# Minibinder design against the Actinomyces molybdopterin synthase sulfur carrier subunit

The target was the sulfur carrier subunit of molybdopterin synthase from Actinomyces, a small protein that supplies sulfur for molybdenum cofactor synthesis.

Target sequence: MSPTPPISIEVHYFAAAAEAAGRPQERLEVASGTTLAGLREALAGRGLEMATVVGVSTFLVNSLSTPSDSLTPLEEGDRVDVLPPFAGG

The site comprised target strand residues F14, T58, L60, D81 and L83, loop residues A15 and N62 to S65, and the C-terminal tail from P84 to G89. A 94-residue minibinder faced it with helices 2 and 3.

Starting binder sequence: SEEEAKEVMKRLDDLMDKMQERMEELQKLLEKSSNPKKREAILEVYEIFDTFFGDLEQAEKLLAEGKVSPAEVKAYAEVVERMNKKNFDKLLSQ

This is the structural model for those sequences.
């Protein structure tokens, strides 16, 4: 059987998260079945600045507050917002 | 621009007013709810709203001081606005 194709999600970064990511948003292709927890781990793995900011951020999936350790799979077209404390992170 | 900052500050004020209204509604809902899972969900949403209310207050301060761009604060406010409405509506539909 052919492998399941990756899904495409949009990740939007605010405040210190945008600074850590180097951009306000990006489209990511992730493996089918990737969870928010898995995405968070992948983002944290980019470097210490990103690991620090994702550790203090609230995550939204399609505008719904979602625990950063959620094991619910993300879906094609999902929007994830990474929201650290605005002023001081 | 200064004009953009004033428009965004107005948007922040309106959003914070609406969030406060919804937080008051959540307090009333909590007082009427005896189900522990329902009460936990209400408290979790209330805590998130309270946290972002404080963040919006700080964003407004920084915008007034010229320390953040109006565009960045506008995008932030739009996300918080959608979050506030969607989580509130979901909780009330339960």
């Amino acid at each position: 059987m052919s492998p399941t194709p990756p899904i495409s999600i949009e990740v939007h970064y605010f405040a210190a998260a945008a600074e850590a990511a180097g951009r306000p948003q990006e489209r990511l292709e992730v493996a089918s079945g990737t969870t928010l927890a898995g995405l968070r781990e992948a983002l944290a793995g980019r470097g210490l600045e990103m690991a620090t900011v994702v550790g203090v951020s609230t995550f939204l999936v399609n505008s719904l507050s979602t625990p950063s350790d959620s094991l619910t799979p993300l879906e094609e077209g999902d929007r994830v917002d990474v929201l650290p404390p605005f002023a001081g992170g | 621009s200064e004009e953009e900052a004033k428009e965004v500050m107005k948007r922040l004020d309106d959003l914070m007013d609406k969030m406060q209204e919804r937080m008051e509604e959540l307090q009333k809902l909590l007082e009427k709810s005896s189900n522990p899972k329902k009460r936990e969900a209400i408290l979790e949403v209330y805590e998130i709203f309270d946290t972002f209310f404080g963040d919006l207050e700080q964003a407004e301060k920084l915008l007034a001081e010229g320390k953040v761009s109006p565009a960045e604060v506008k995008a932030y406010a739009e996300v918080v606005e959608r979050m506030n409405k969607k989580n509130f509506d979901k909780l009330l539909s339960q």

All structures and binding effects here came from computation rather than experiment. Each variant was built on and compared with the current lead, initially the starting binder.

## M83L

Binder M83, in helix 3, rested against target L60. Replacing it with leucine was predicted to be highly damaging. The variant could not be placed reliably on the target, so the cause was uncertain, but branched leucine may have lacked methionine's reach and flexibility.

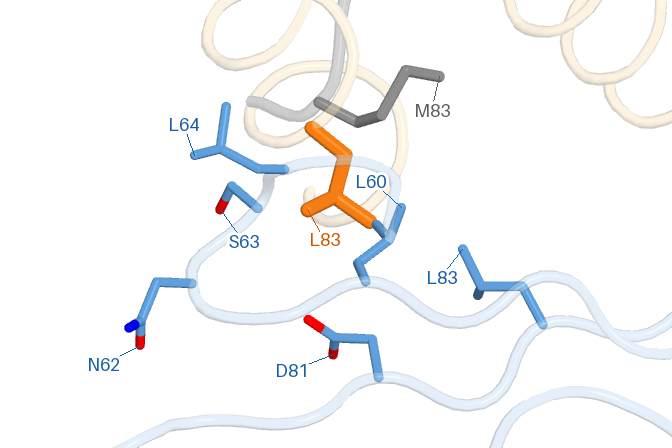
M83L laid onto the earlier pose near target L60 and L83, with the old side chain gray, the new one orange and target residues blue. Here and below, any dashes link polar atoms that lie close in one sampled model; the description keeps to bonds found in a majority of the models.

## A59S + Y76F + R82K

Binder A59 (helix 2) touched target F86, Y76 (helix 3) met target F14, L83 and F86, and R82 (helix 3) lay near the like-charged target R79. Predicted affinity decreased. S59 and F76 kept their partners and K82 grazed target S63, but binder D55, L62 and V68 lost contacts with the target's tail. Looser packing there may explain the result, though no single mutation could be blamed.

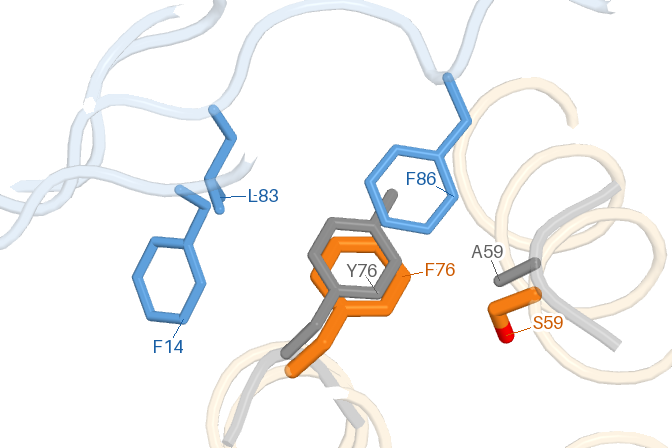
Y76F and A59S with target F14, L83 and F86.

## V79Y

Binder V79, in helix 3, sat against target F14, D81 and L83. Tyrosine was expected to hurt badly. No dependable pose emerged, suggesting that the ring was too bulky for this spot on the target's strands.

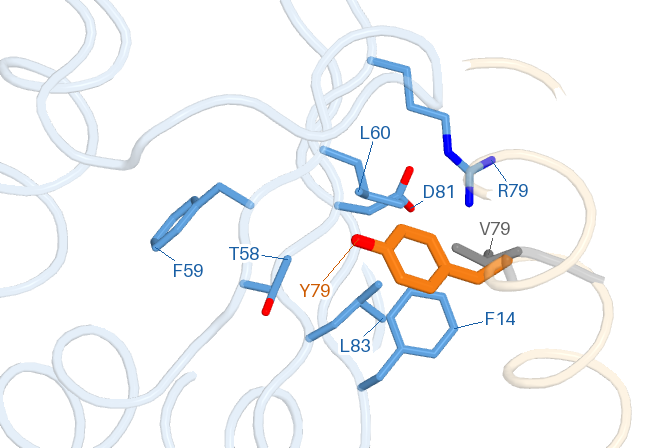
V79Y laid onto the earlier pose near target F14, D81 and L83.

## A75P

Binder A75, early in helix 3, only brushed target F14. Proline was predicted to be beneficial, and the variant became the current lead. P75 touched F14 just as lightly, so the contacts did not explain the gain. Proline may have subtly reshaped the start of the helix.

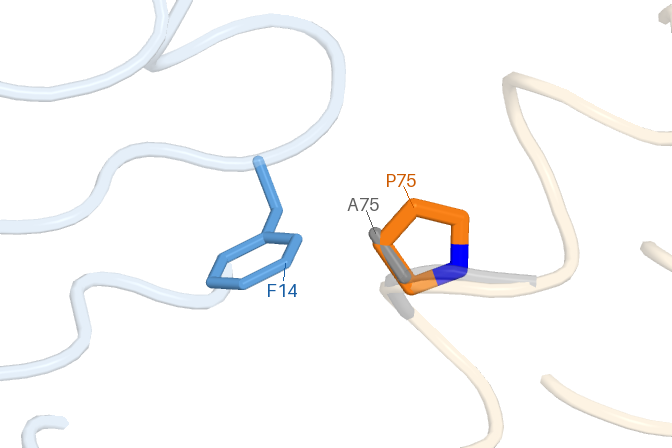
A75P beside target F14.

## V79R

Arginine replaced the binder valine lying against target F14, D81 and L83. Predicted affinity decreased sharply. The binder shifted, leaving its new arginine barely reaching target A15 and A87, and binder N87 lost a hydrogen bond to target S65. A long, charged side chain probably fitted poorly where valine had nestled.

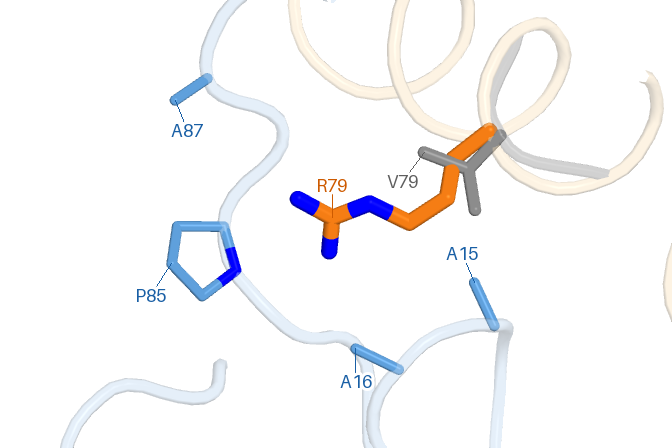
V79R near target A15 and A87, with the old binder laid onto the new pose.

## N87F

Binder N87, in helix 3, hydrogen-bonded to target S65 and the backbone of S63 and S65, and touched target L64. The mutation was predicted to be strongly deleterious. F87 lay against L64 and S65 but could form none of those bonds, a likely cause that small packing gains elsewhere did not offset.

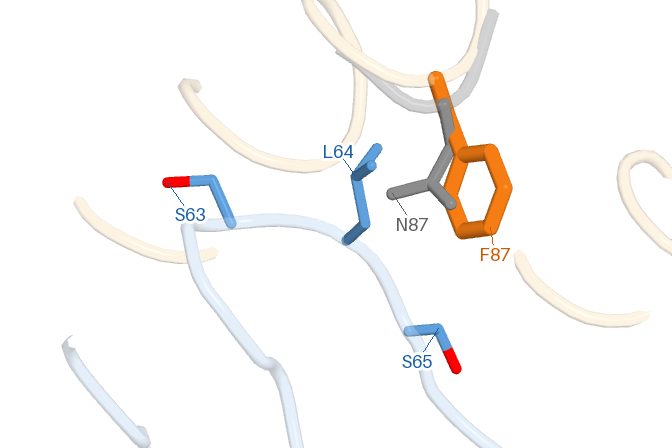
N87F with target S63, L64 and S65.

## F52R + L62R + N87I

In binder helix 2, F52 covered target T58 and L83 and L62 skimmed target F86, while binder N87 bonded to the target's S63–S65 loop. The combination was predicted to be very harmful. All three new side chains made only glancing contacts. Losing either the aromatic packing or the hydrogen bonds could have mattered, but the effects were not separated.

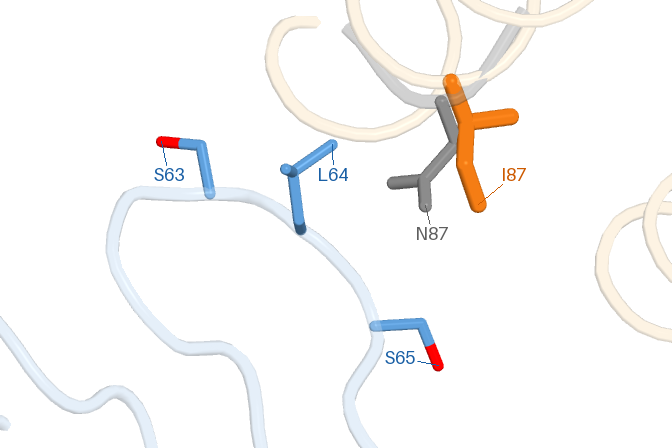
N87I with target S63, L64 and S65.

## Y46F + D55T + V79R

In binder helix 2, Y46 had no stable target contact and D55 touched target P85, while binder V79 met target F14, D81 and L83. Together the mutations were expected to hurt greatly. F46 stayed clear of the target and T55 added target F86. The new arginine formed a salt bridge with target D81 and a hydrogen bond to target S63, but left target L83 and approached the positive target R79. Its poor showing alone made it the main suspect.

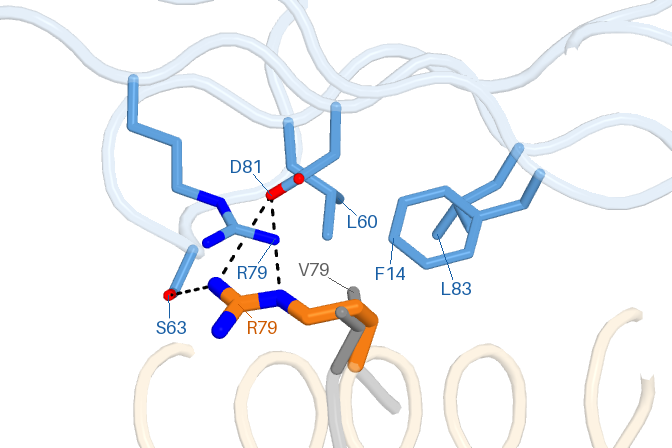
V79R with target F14, S63, R79, D81 and L83.

## V73I

Binder V73, in helix 3, made no consistent contact with the target. Isoleucine was predicted to be neutral and was not kept. It reached target F86, but that ring already had several binder neighbours, so another perhaps added little.

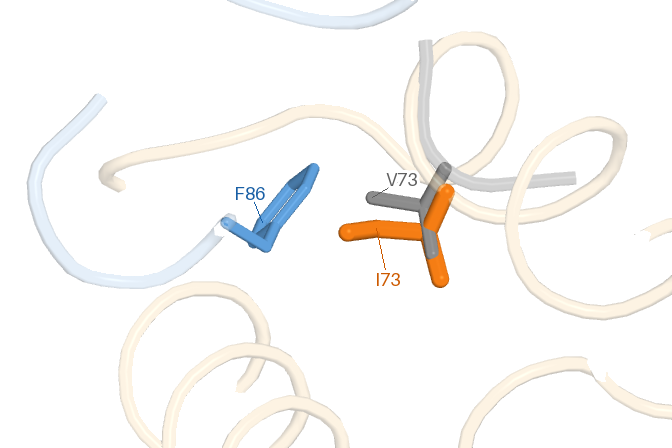
V73I beside target F86.

## D55S

Binder D55 lay against P85 in the target's tail. Predicted affinity increased with serine, making this the current lead. S55 touched target P85 and F86 and hydrogen-bonded to the F86 backbone. Binder Y76 also gained contact with target A15 and hydrogen bonds to the backbone of target P84 and F86. A small, uncharged hydroxyl side chain probably let the tail settle more closely.

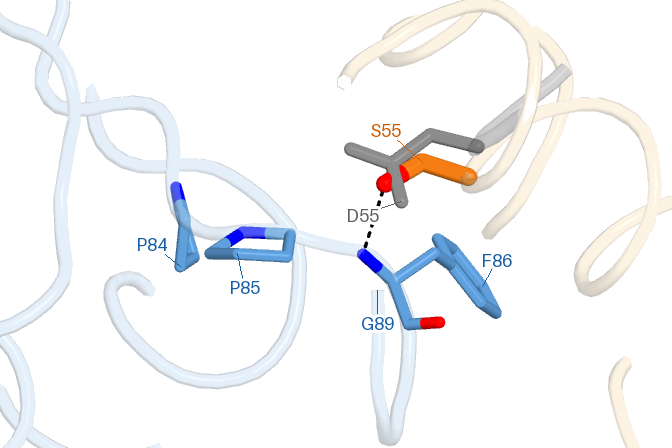
D55S with target P84, P85, F86 and G89.

## V79R

Binder V79, which contacted target F14, D81 and L83, was changed to arginine again, now alongside S55. This was predicted to be damaging. The arginine kept those partners, adding a salt bridge to D81 and a hydrogen bond to target S63. However, it also neared target R79, and binder S55 lost its packing against target F86. Bulk and charge repulsion apparently outweighed the new bonds.

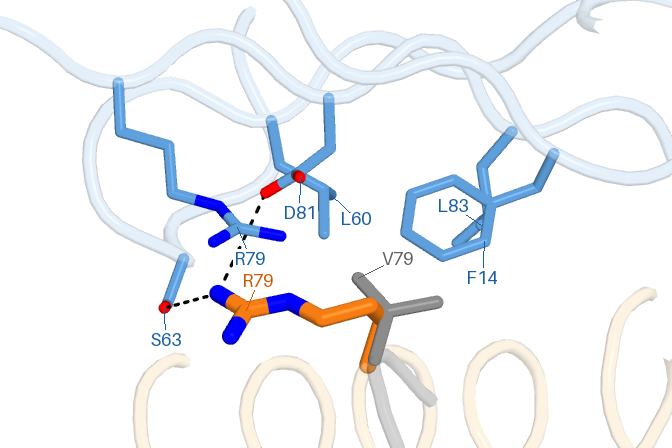
V79R with target F14, S63, R79, D81 and L83.

## K90L

Binder K90, late in helix 3, leaned on target L64. Leucine was predicted to be tolerated, without a gain, and the current lead stood. L90 touched the same residue, suggesting that lysine's hydrocarbon stem mattered more than its charge.

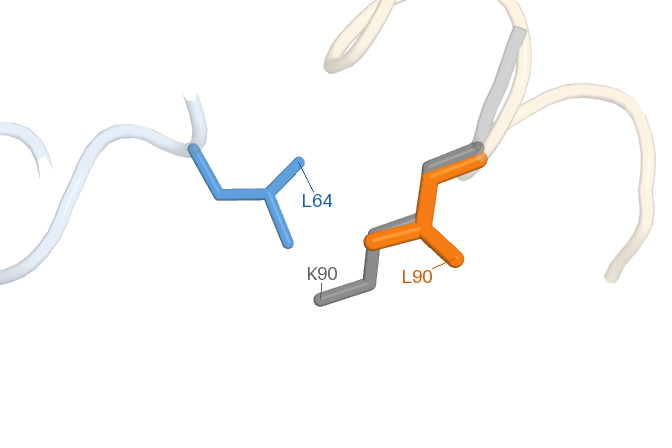
K90L beside target L64.

## K90E

The same binder lysine, next to target L64, became glutamate. Predicted affinity decreased steeply. E90 made no lasting target contact, and the interface rearranged: binder I48 and F49 met L64, while binder S55 lost its hold on target F86. A shorter, negative side chain was probably a poor partner for the leucine.

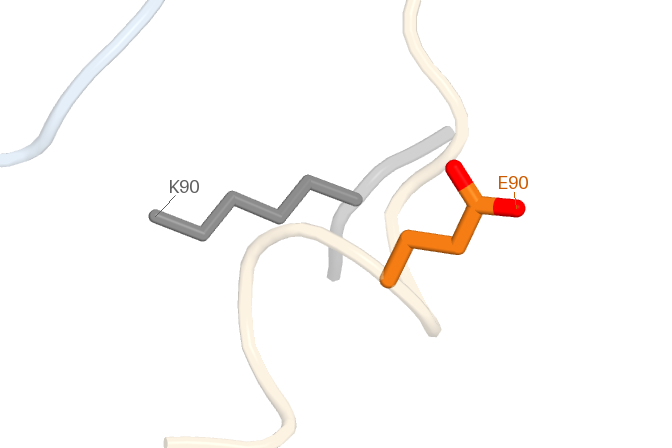
K90E with the old binder laid onto the new pose and no target residue close enough to draw.

## R82Q

Binder R82 sat near target R79, both positively charged. Glutamine left predicted affinity essentially unchanged and was not adopted. Q82 removed the like-charge pairing and just reached target S63, so that repulsion seemed to have cost little.

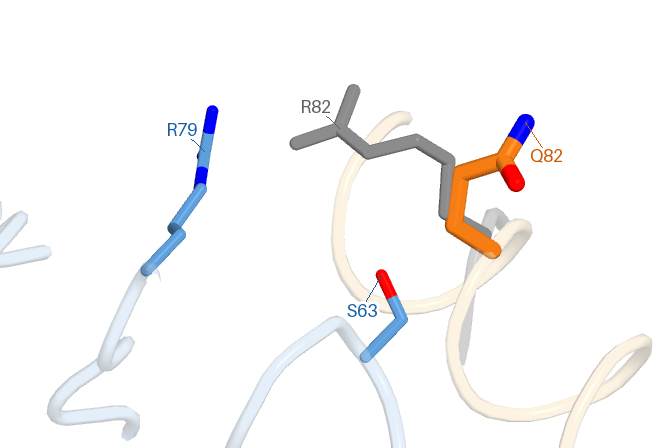
R82Q with target S63 and R79.

## E72V + R82A + N87D

In binder helix 3, E72 grazed target F86, R82 neighboured target R79, and N87 bonded to target S63 and S65. The set was predicted to be advantageous and became the current lead. V72 lightly touched target A15 and F86, and A82 target S63. D87 hydrogen-bonded to the side chain and backbone of target S65, as suits a carboxylate. Binder V80 gained target L83 and binder M83 gained target S65, although binder Y76 lost target F14. Closer seating of helix 3 may have helped, but no one mutation could be credited.

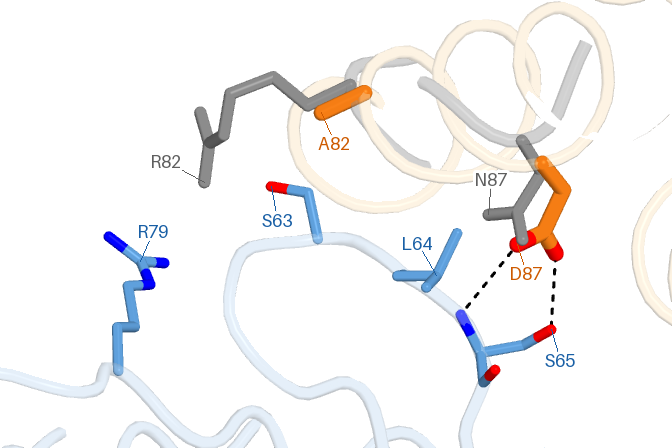
N87D and R82A with target S63, L64, S65 and R79.

## M16K

Binder M16, in helix 1, had no regular contact with the target. Lysine was predicted to be harmless but no better, and was not retained. It too stayed away from the interface, which probably explained the indifference.

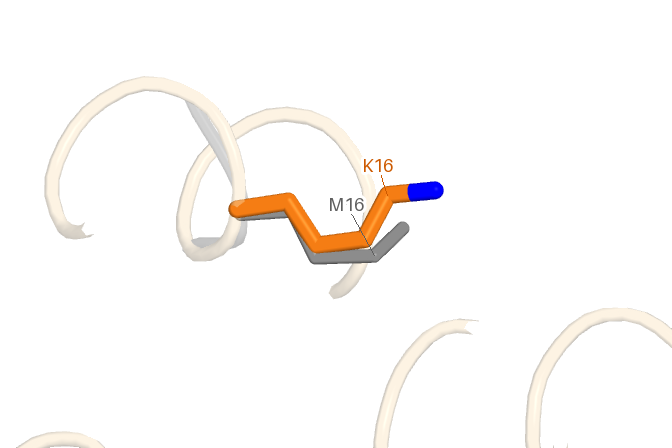
M16K, with no target residue close enough to draw.

## K86R

Binder K86, in helix 3, hydrogen-bonded to the backbone of target N62 and lay along target S63 and L64. The swap was predicted to be neutral, so lysine stayed. Arginine reproduced these contacts, suggesting that either long, basic side chain could serve.

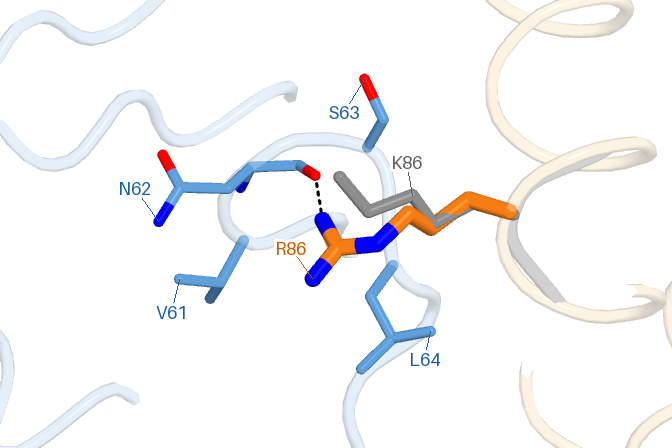
K86R with target N62, S63 and L64.

## E44F + K90H + L91V

Binder E44 (helix 2) and L91 (helix 3) lacked persistent target contacts, while binder K90 touched target L64. The trio was expected neither to help nor to hurt and was set aside. F44 reached target S65 and P67, H90 kept L64, and V91 stayed clear. Binder M83 lost target S65 and binder K86 lost its bond to target N62, so gains and losses may have cancelled.

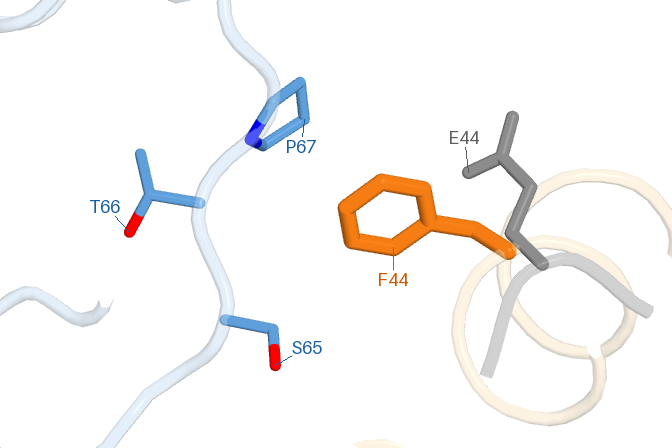
E44F with target S65, T66 and P67.

## Q58N

Binder Q58, in helix 2, rested on target F86. Predicted affinity held about level with asparagine, and the current lead remained. N58 traded that packing for a hydrogen bond to the F86 backbone, apparently an even exchange, while binder M83 lost contact with target S65.

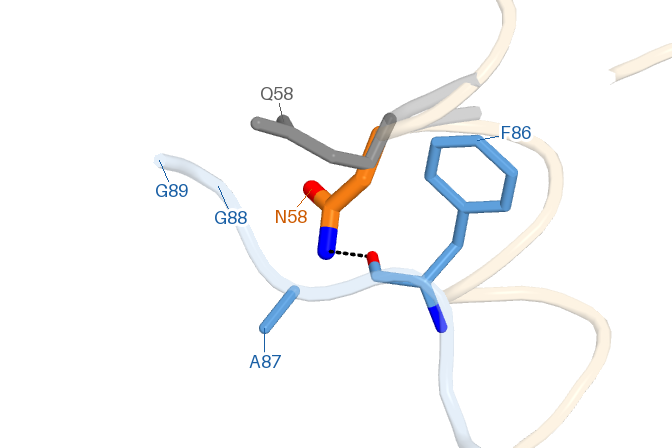
Q58N with target F86, A87, G88 and G89.

## Resulting design

The best design carried D55S + E72V + A75P + R82A + N87D. It was predicted to bind far better than the starting binder, with a confidently modelled interface.

Final binder sequence: SEEEAKEVMKRLDDLMDKMQERMEELQKLLEKSSNPKKREAILEVYEIFDTFFGSLEQAEKLLAEGKVSPAVVKPYAEVVEAMNKKDFDKLLSQ

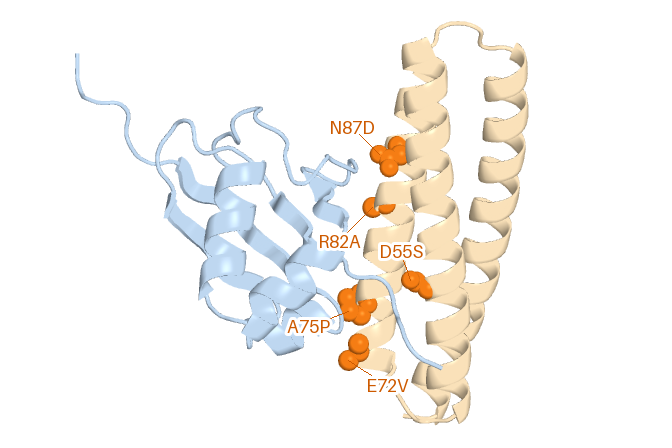
The whole final complex, with the target pale blue, the binder pale orange and side chains that differ from the start as orange spheres.

## What the target wants from a binder

On the target's strands, the predictions favored closely fitted hydrophobic side chains: binder V79 against target F14, D81 and L83, and flexible M83 against target L60, with F52 and V80 also covering target L83. Binder P75, beside target F14, was preferred to alanine for unclear reasons.

At the tail, they favored enclosing target F86 with binder Q58, A59, L62, V68 and Y76, while a small serine at 55 and the tyrosine at 76 hydrogen-bonded to the target backbone.

Along the target's N62–S65 loop, they favored lysine or arginine at binder position 86, a short hydrogen-bonding residue such as aspartate or asparagine at 87, and a side chain at 90 able to lie against target L64.

The binder changes to avoid, by these predictions, were tyrosine or arginine at 79, leucine at 83, hydrophobic residues at 87 and glutamate at 90. Extra contacts alone, even a salt bridge, did not ensure a predicted gain.